The target is thymidylate kinase.

Target sequence: MKKKGLYIVFEGIVGCGKTVQSRLLANRLREEYPRREVLWTREPGGSEIAGQIRKIVQATEFEEEIDPICEAYLYAASRAHTLRRVVAPVIKRHGIVISDRSYLTSVAYQGAARGLDPELVLEINKVAVDGMIPDAVFFLDVTPGVALARSRDKLGDKFERYDVDFYIRAIDGYEVAQKMLKDVWHRIDGSNEIDKIHDKIWDQVLKLLHEPSEK

Starting binder sequence: MDFDFDEDEEVDFDDLDLDDLEAAEDVLDILEMLESGNINEERAFRDIEELISSLPSDSDPRKVAEKLFNFLRKKYENGSNVVSAVKDFLRSQ

Co-folded model of the target and the binder:
């Protein structure tokens, strides 16, 4: 019997371990369920057009600074394309999509951290999301101090674009996202060992895999 | 062990598309998992290939991953720590 399609999202501030954990989950699903379609993707990006939007929104070659509303719309535009053209088809085929970030990142970053109203960011993303609500959100919770230390160790000082206060506000934005999606929200202590974090995630995903399809 | 020393050949990191800061950090995360033994080289290669395929690049993700791992093997054979070599390159950008 085929299971329903699953849309699983990984969230957290930079340095929280999202890619490590999303890759471990994707690989294990492919190994243990080789007949099940598994797509790993990321936002912004995940397709050719969405990738070009990612380049624009993250570009440093412009002399002008991007307006926060323009930034929010560009992230939403990238998301709209990937969700409709890449993610939704896999879900409709009863596949599993594992996404590194989602519109919940925009609530945290463009909303709380950049100073836009989180409700405004949700309105900007309403059409882009098109009712595609995650079946699970894994929020990898680390302190801003730990996250910045990990990022600095990897990339050095020249990539410190935001201060600790930005990431404190981003975490506050994730608390808003948690309240909106409390039934599917799974907070994971990102300071634990990689394998222990993965085991907690795997246990939750197993529950989703064994849930009967509604309707 | 006697290695082939083509030490003048430089890897063009523009082919790796590591100017994307989040992608560079993700590549380093995967390489650190490889060094710690959490994943093997085959899985690290496939993970990096898939990550590169998610980026806005005209380059073939497999060829870019092959160039990275060839670079890393040369650094390892010359006694360099692989992750540190990539970190030093990224910090110099």
């Amino acid at each position: 019997m085929k299971k329903k399609g699953l849309y699983i999202v990984f969230e957290g501030i930079v340095g929280c371990g999202k890619t490590v954990q999303s890759r471990l989950l994707a690989n294990r699903l492919r190994e243990e369920y080789p007949r099940r379609e598994v797509l790993w993707t990321r936002e912004p990006g995940g397709s050719e057009i969405a990738g070009q939007i990612r380049k624009i929104v993250q570009a440093t070659e412009f002399e002008e600074e991007i307006d926060p509303i323009c930034e929010a719309y560009l992230y939403a535009a990238s998301r709209a394309h990937t969700l409709r053209r890449v993610v939704a088809p896999v879900i409709k085929r009863h596949g599993i999509v594992i996404s590194d970030r989602s519109y919940l990142t925009s609530v945290a970053y463009q909303g709380a951290a950049r100073g836009l109203d989180p409700e405004l960011v949700l309105e900007i993303n309403k059409v882009a999301v098109d009712g595609m609500i995650p079946d699970a959100v894994f929020f990898l919770d680390v302190t801003p101090g730990v996250a910045l230390a990990r990022s600095r160790d990897k990339l050095g000082d020249k990539f410190e674009r935001y201060d600790v206060d930005f990431y404190i506000r981003a975490i506050d934005g994730y608390e808003v996202a948690q309240k909106m999606l409390k039934d599917v929200w799974h907070r994971i202590d990102g300071s634990n060992e990689i394998d222990k974090i993965h085991d907690k995630i795997w246990d939750q995903v197993l529950k989703l895999l064994h849930e009967p399809s509604e309707k | 062990m006697d290695f082939d020393f083509d030490e003048d050949e430089e890897v063009d990191f523009d082919d790796l598309d590591l100017d994307d800061l989040e992608a560079a950090e993700d590549v380093l995360d995967i390489l650190e998992m490889l060094e710690s033994g959490n994943i093997n080289e085959e899985r690290a290669f496939r993970d990096i290939e898939e990550l590169i395929s998610s980026l806005p690049s005209d380059s073939d993700p497999r060829k870019v991953a092959e160039k990275l791992f060839n670079f890393l093997r040369k650094k390892y054979e010359n006694g360099s720590n692989v992750v540190s070599a990539v970190k030093d390159f990224l910090r110099s950008q």

Every structure and effect on binding described here is a computed estimate, presumably a reasonable one, and not a measurement.

The first trial models D60I+F71H, which appears to enhance binding greatly over the starting design. In the binder's helix 4, Asp60 has no steady partner, whereas Ile60 rests against target Gln58. Position 71 makes no lasting contact as either Phe or His. The binder also shifts: its Leu16, Asp17 and Leu18 engage target Arg161, Arg54 and Val14, respectively, while its Pro56 leaves target Gly51 and Lys55. The gain may come from this repositioning, and neither change can be credited alone. This variant becomes the template, the design on which further changes are made.

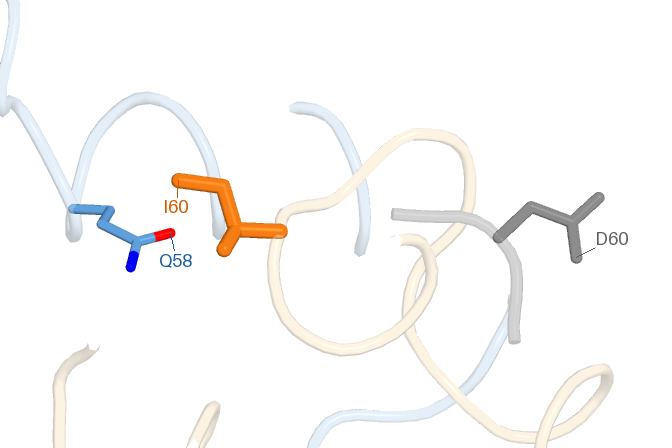
D60I beside target Gln58, with the old binder laid onto the new pose, the old side chain gray, the new one orange and the target residue blue. Only one of the repeated predictions is pictured each time, with dashes for its possible hydrogen bonds; some don't hold up in repeat predictions, and the text doesn't count them.

Next comes M33L+L90I, which is predicted to help binding. Binder Leu33, in helix 2, covers target Val20 and Leu24 as methionine does, and binder Ile90, in helix 5, keeps the contact with target Leu155. The new shapes may fit these hydrophobic spots better, but the unchanged partners offer no clear explanation. Both changes join the template.

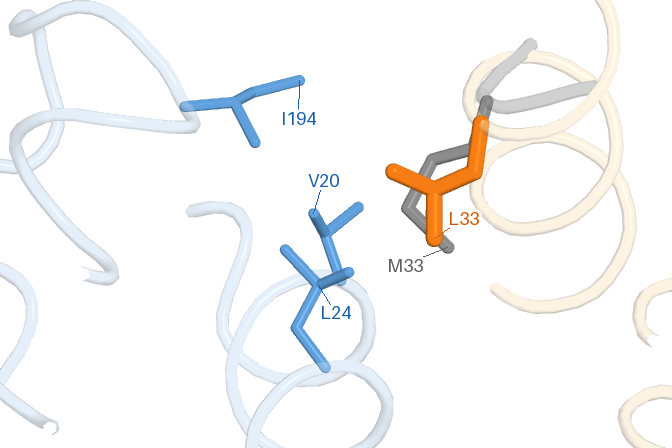
M33L with target Val20, Leu24 and Ile194.

Compared with the template, the L16A+D17N variant has far worse predicted binding. Binder loop residue 16 still hydrogen-bonds to target Arg161, since it does so through its backbone. Neutral Asn17, however, loses the salt bridge that Asp17 makes with target Arg54 and only grazes target Gln58. Nearby binder residues also lose contacts with target Tyr162. The missing charge is a plausible cause, and the template stays as it is.

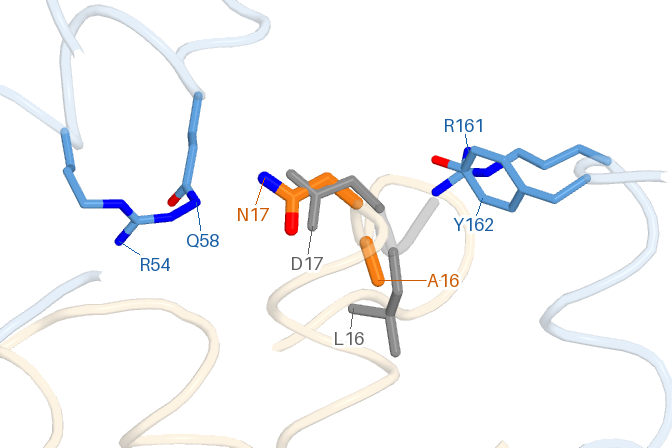
L16A+D17N with target Arg54, Gln58, Arg161 and Tyr162.

Modeled next is S54A+V82P, and it appears to enhance binding. In helix 3, binder Ala54 keeps serine's contact with target Trp40 and its backbone hydrogen bond with target Gly46, though it no longer leans on target Arg42. The hydroxyl thus seems dispensable. Binder position 82, in helix 5, has no steady target contact before or after, while binder Glu32 gains a salt bridge with target Lys154. Either change could be responsible, and both are carried forward.

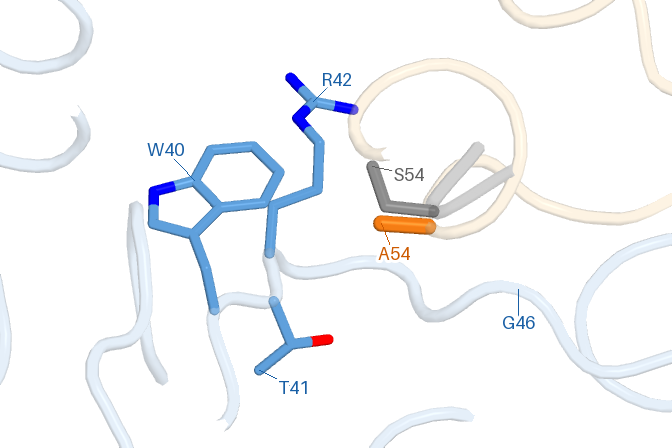
S54A with target Trp40, Thr41, Arg42 and Gly46.

Consider P56A+K87R, which is expected to hurt binding badly. Pro56, in a binder loop, nestles against target Pro44, Gly45, Ala50 and Arg54, whereas alanine meets target Ser47 instead. In helix 5, binder Arg87 still touches target Lys154 but lacks lysine's salt bridge to target Asp153. Keeping a charge does not guarantee keeping its pairing. Both losses may count, and neither change is kept.

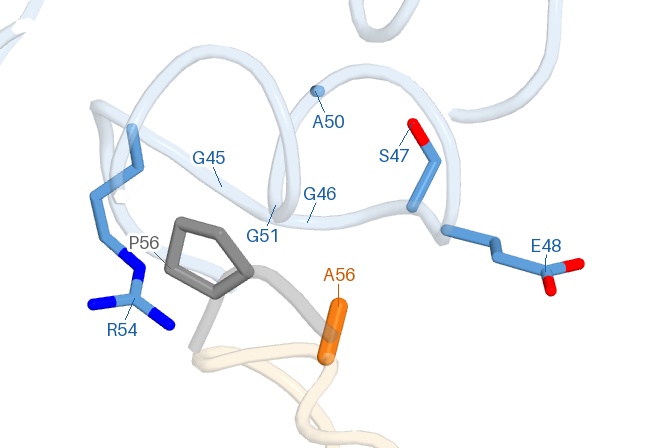
P56A with target Gly45, Ser47, Ala50 and Arg54.

The A24H+E50Q variant is weighed against the template, and its predicted binding is far worse. It cannot be placed reliably on the target, so only the old contacts offer clues. Binder Ala24, in helix 2, hardly reaches target Leu155, while Glu50, in helix 3, forms salt bridges with target Arg23 and Arg30 and lies against Trp40. Glutamine lacks the charge those arginines attract, although the bulkier histidine could also interfere.

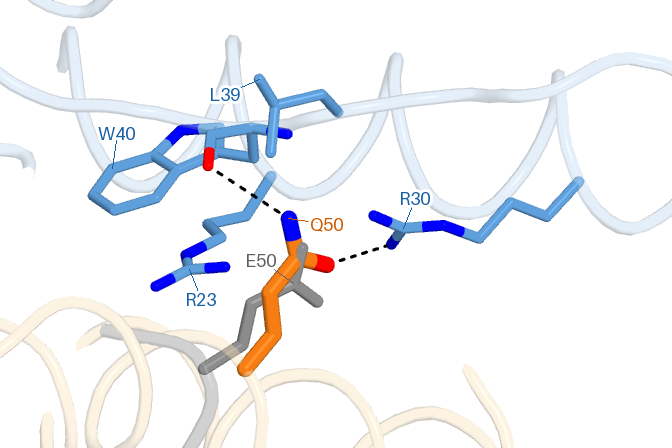
E50Q with target Arg23, Arg30, Leu39 and Trp40.

With L55Y+I60T modeled, binding appears essentially unaffected. Tyr55, in a binder loop, lies against target Arg42 just as leucine does, and the smaller Thr60 only brushes target Gln58. This suggests that close packing by binder Ile60 is not essential, unless the tyrosine compensates. The template is retained.

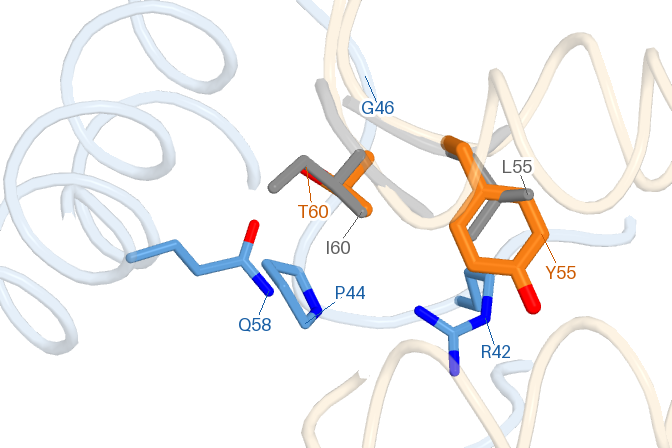
L55Y+I60T with target Arg42, Pro44, Gly46 and Gln58.

Now take D58E+I60S, which leaves predicted binding about the same. Binder loop residue 58 remains acidic and keeps its salt bridge with target Lys55. Binder Ser60 gives up target Gln58 and scarcely touches Arg54, against which binder Pro61 now settles. Again the isoleucine looks replaceable, so the first trial's gain may owe more to removing Asp60, or to F71H. The template does not change.

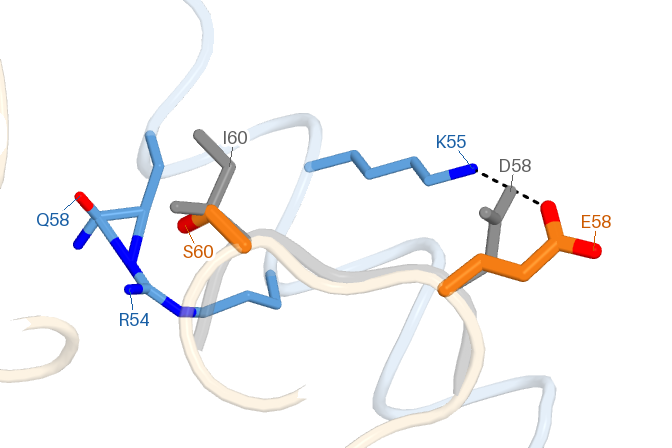
D58E+I60S with target Arg54, Lys55 and Gln58.

Set against the template, F13D+K87N is predicted to bind far worse, and no dependable bound arrangement emerges. In the template, binder loop residue Phe13 only skims target Lys158, while binder Lys87 pairs with target Asp153, a salt bridge asparagine cannot make. That echoes the K87R trial, but replacing an aromatic ring with an acid might also disturb the binder itself.

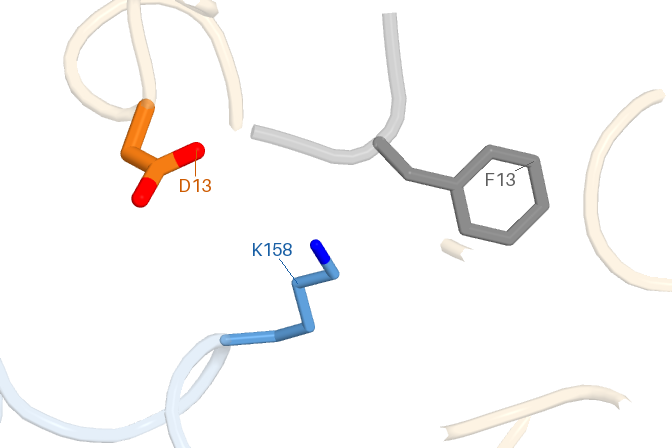
F13D near target Lys158, with the variant laid onto the template's pose.

Here the modeled pair is D29E+E50K, and it appears to impair binding severely, leaving the binder's placement uncertain. Binder Asp29, in helix 2, touches target Val20 and pairs with target Lys154, and glutamate would carry that charge farther out. Lys50 would put a positive charge opposite target Arg23 and Arg30. Repulsion there is the likelier problem, though the trial does not separate the changes.

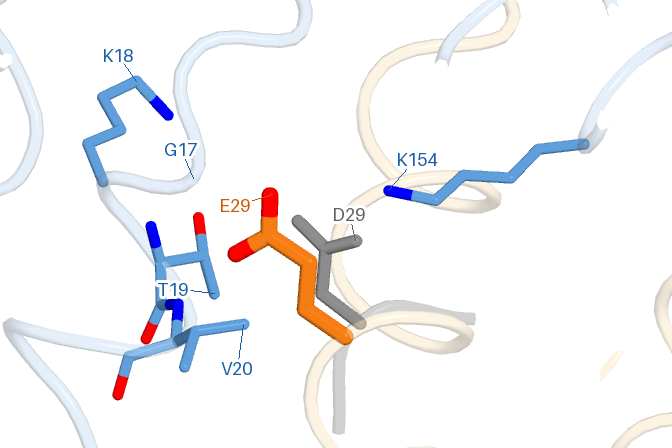
D29E near target Lys18, Thr19, Val20 and Lys154, with the variant laid onto the template's pose.

Turn to E25T+S53N, which makes no real difference to predicted binding. In helix 2, binder Thr25 loses glutamate's hydrogen bond to target Ser151, but stays against Lys154 and reaches Leu155, perhaps an even trade. Binder position 53, in helix 3, has only a glancing contact with target Gly46 either way. Neither change is adopted.

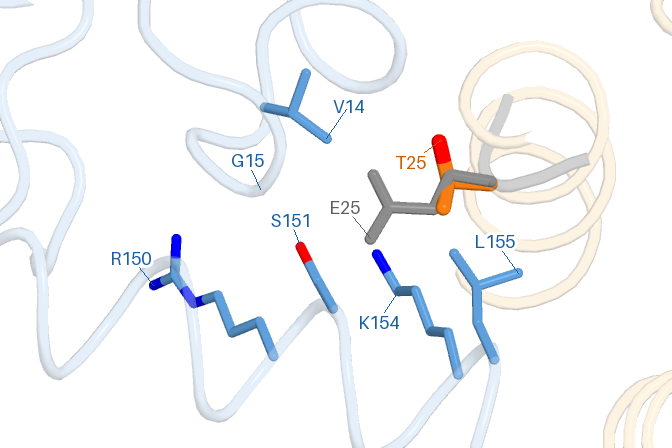
E25T with target Ser151, Lys154 and Leu155.

When L16E+D17Y is compared with the template, its computed binding is worse. Binder Glu16 loses the backbone hydrogen bond to target Arg161. Binder Tyr17 lies against target Gln58 but gives up aspartate's hydrogen bond to it and the salt bridge with target Arg54. As with D17N, removing the acid may be costly, although position 16 changes in both trials.

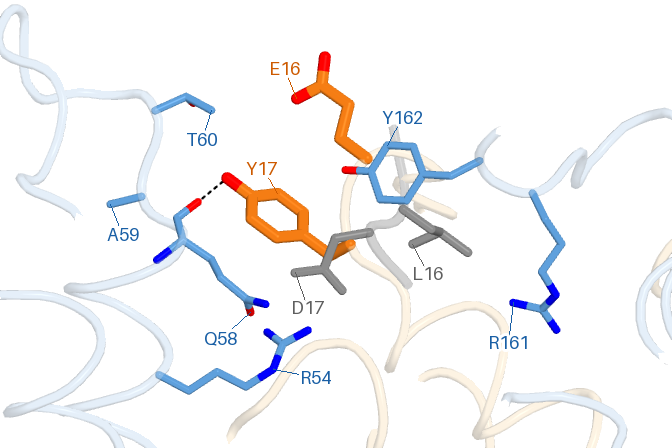
L16E+D17Y with target Arg54, Gln58, Arg161 and Tyr162.

This trial models L18F+A24K, both in helix 2, and binding appears much weaker. Binder Leu18 sits among target Val14, Tyr109, Phe159, Tyr162 and Phe166. Phenylalanine reaches target Tyr167 but loses Phe159, Phe166 and the backbone hydrogen bond to Tyr162, suggesting that a flat, larger ring fits this hydrophobic pocket less well. Binder Lys24 rests on target Leu155, yet it adds positive charge near a lysine-rich stretch of the target and may share the blame.

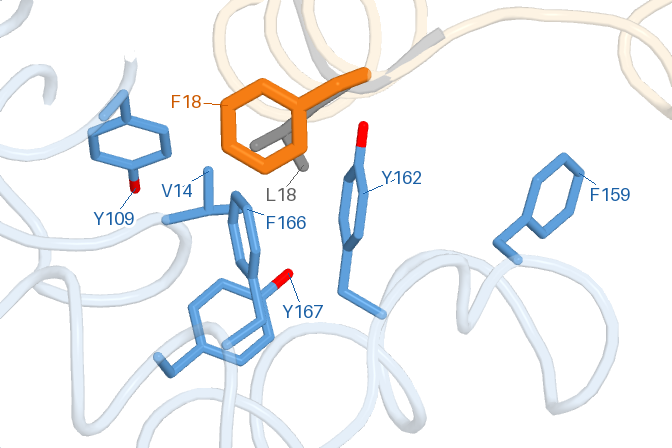
L18F with target Val14, Tyr109, Phe159, Tyr162, Phe166 and Tyr167.

Let's look at A54D+P61Y, which is predicted to hurt binding greatly. Binder Asp54 loses alanine's contact with target Trp40 and the backbone bond with Gly46. In helix 4, binder Tyr61 loses even proline's faint touch on target Arg54 and Gln58. The binder shifts, breaking the salt bridges made by its Asp14 and Asp17. A snug site that accepts serine or alanine may not accommodate a carboxylate, though replacing the proline could also reshape the binder.

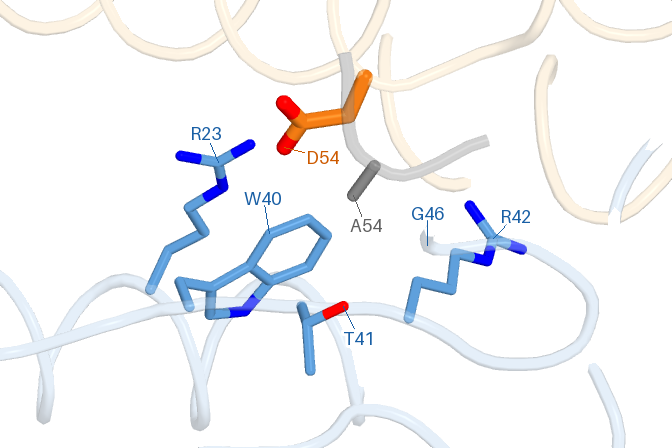
A54D with target Arg23, Trp40, Arg42 and Gly46.

Judged against the template, D47F+E50K has far worse predicted binding and no trustworthy placement. In the template's helix 3, Asp47 pairs with target Arg23 and hydrogen-bonds to Asn27, while binder Glu50 pairs with target Arg23 and Arg30. Removing one negative charge and reversing the other probably dismantles this network.

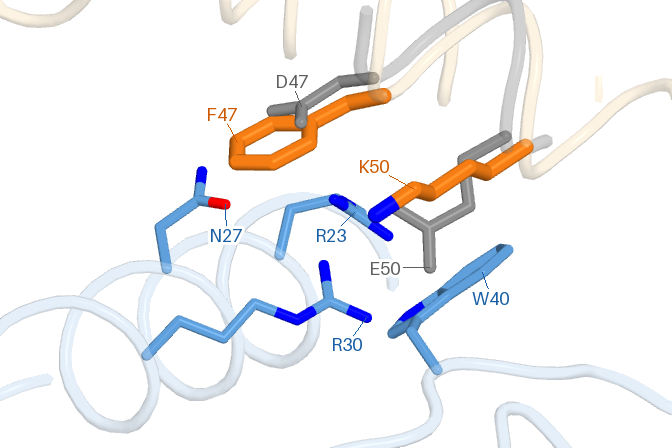
D47F+E50K near target Arg23, Asn27, Arg30 and Trp40, with the variant laid onto the template's pose.

The best design overall is the template from the fourth trial, carrying M33L+S54A+D60I+F71H+V82P+L90I. It is predicted to bind far better than the starting design, and its interface is modeled with confidence.

Final binder sequence: MDFDFDEDEEVDFDDLDLDDLEAAEDVLDILELLESGNINEERAFRDIEELISALPSDSIPRKVAEKLFNHLRKKYENGSNPVSAVKDFIRSQ

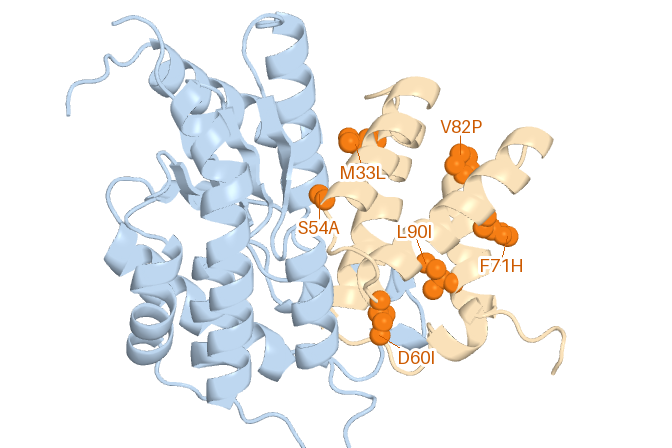
The whole final complex, with the target pale blue, the binder pale orange and the side chains that differ from the start as orange spheres.

The predictions favor a binder that meets this target's arginines and lysines with acids. Binder Asp17, Asp19 and Asp20 gather around target Arg54, and binder Asp47 and Glu50 face the patch formed by target Arg23 and Arg30. Binder Glu22 and Asp26 pair with target Lys18 and Arg42, though no trial tests them, and binder Asp29 and Glu32 pair with target Lys154. Binder Lys87 supplies the opposite charge for target Asp153.

Among the binder's nonpolar positions, the predictions favor leucine at 18 in the aromatic pocket, aliphatic side chains at 33 and 90, a small uncharged residue at 54 and proline at 56. Binder positions 25, 53, 55 and 60 appear more tolerant, and 58 accepts either acid.

Because the changes come in pairs, each preference remains an inference. Within that limit, the predictions argue against removing the binder's negative charge at 17, 47 or 50, replacing Pro56 or Lys87, adding bulk at 18 or 24, or placing an acid at 54.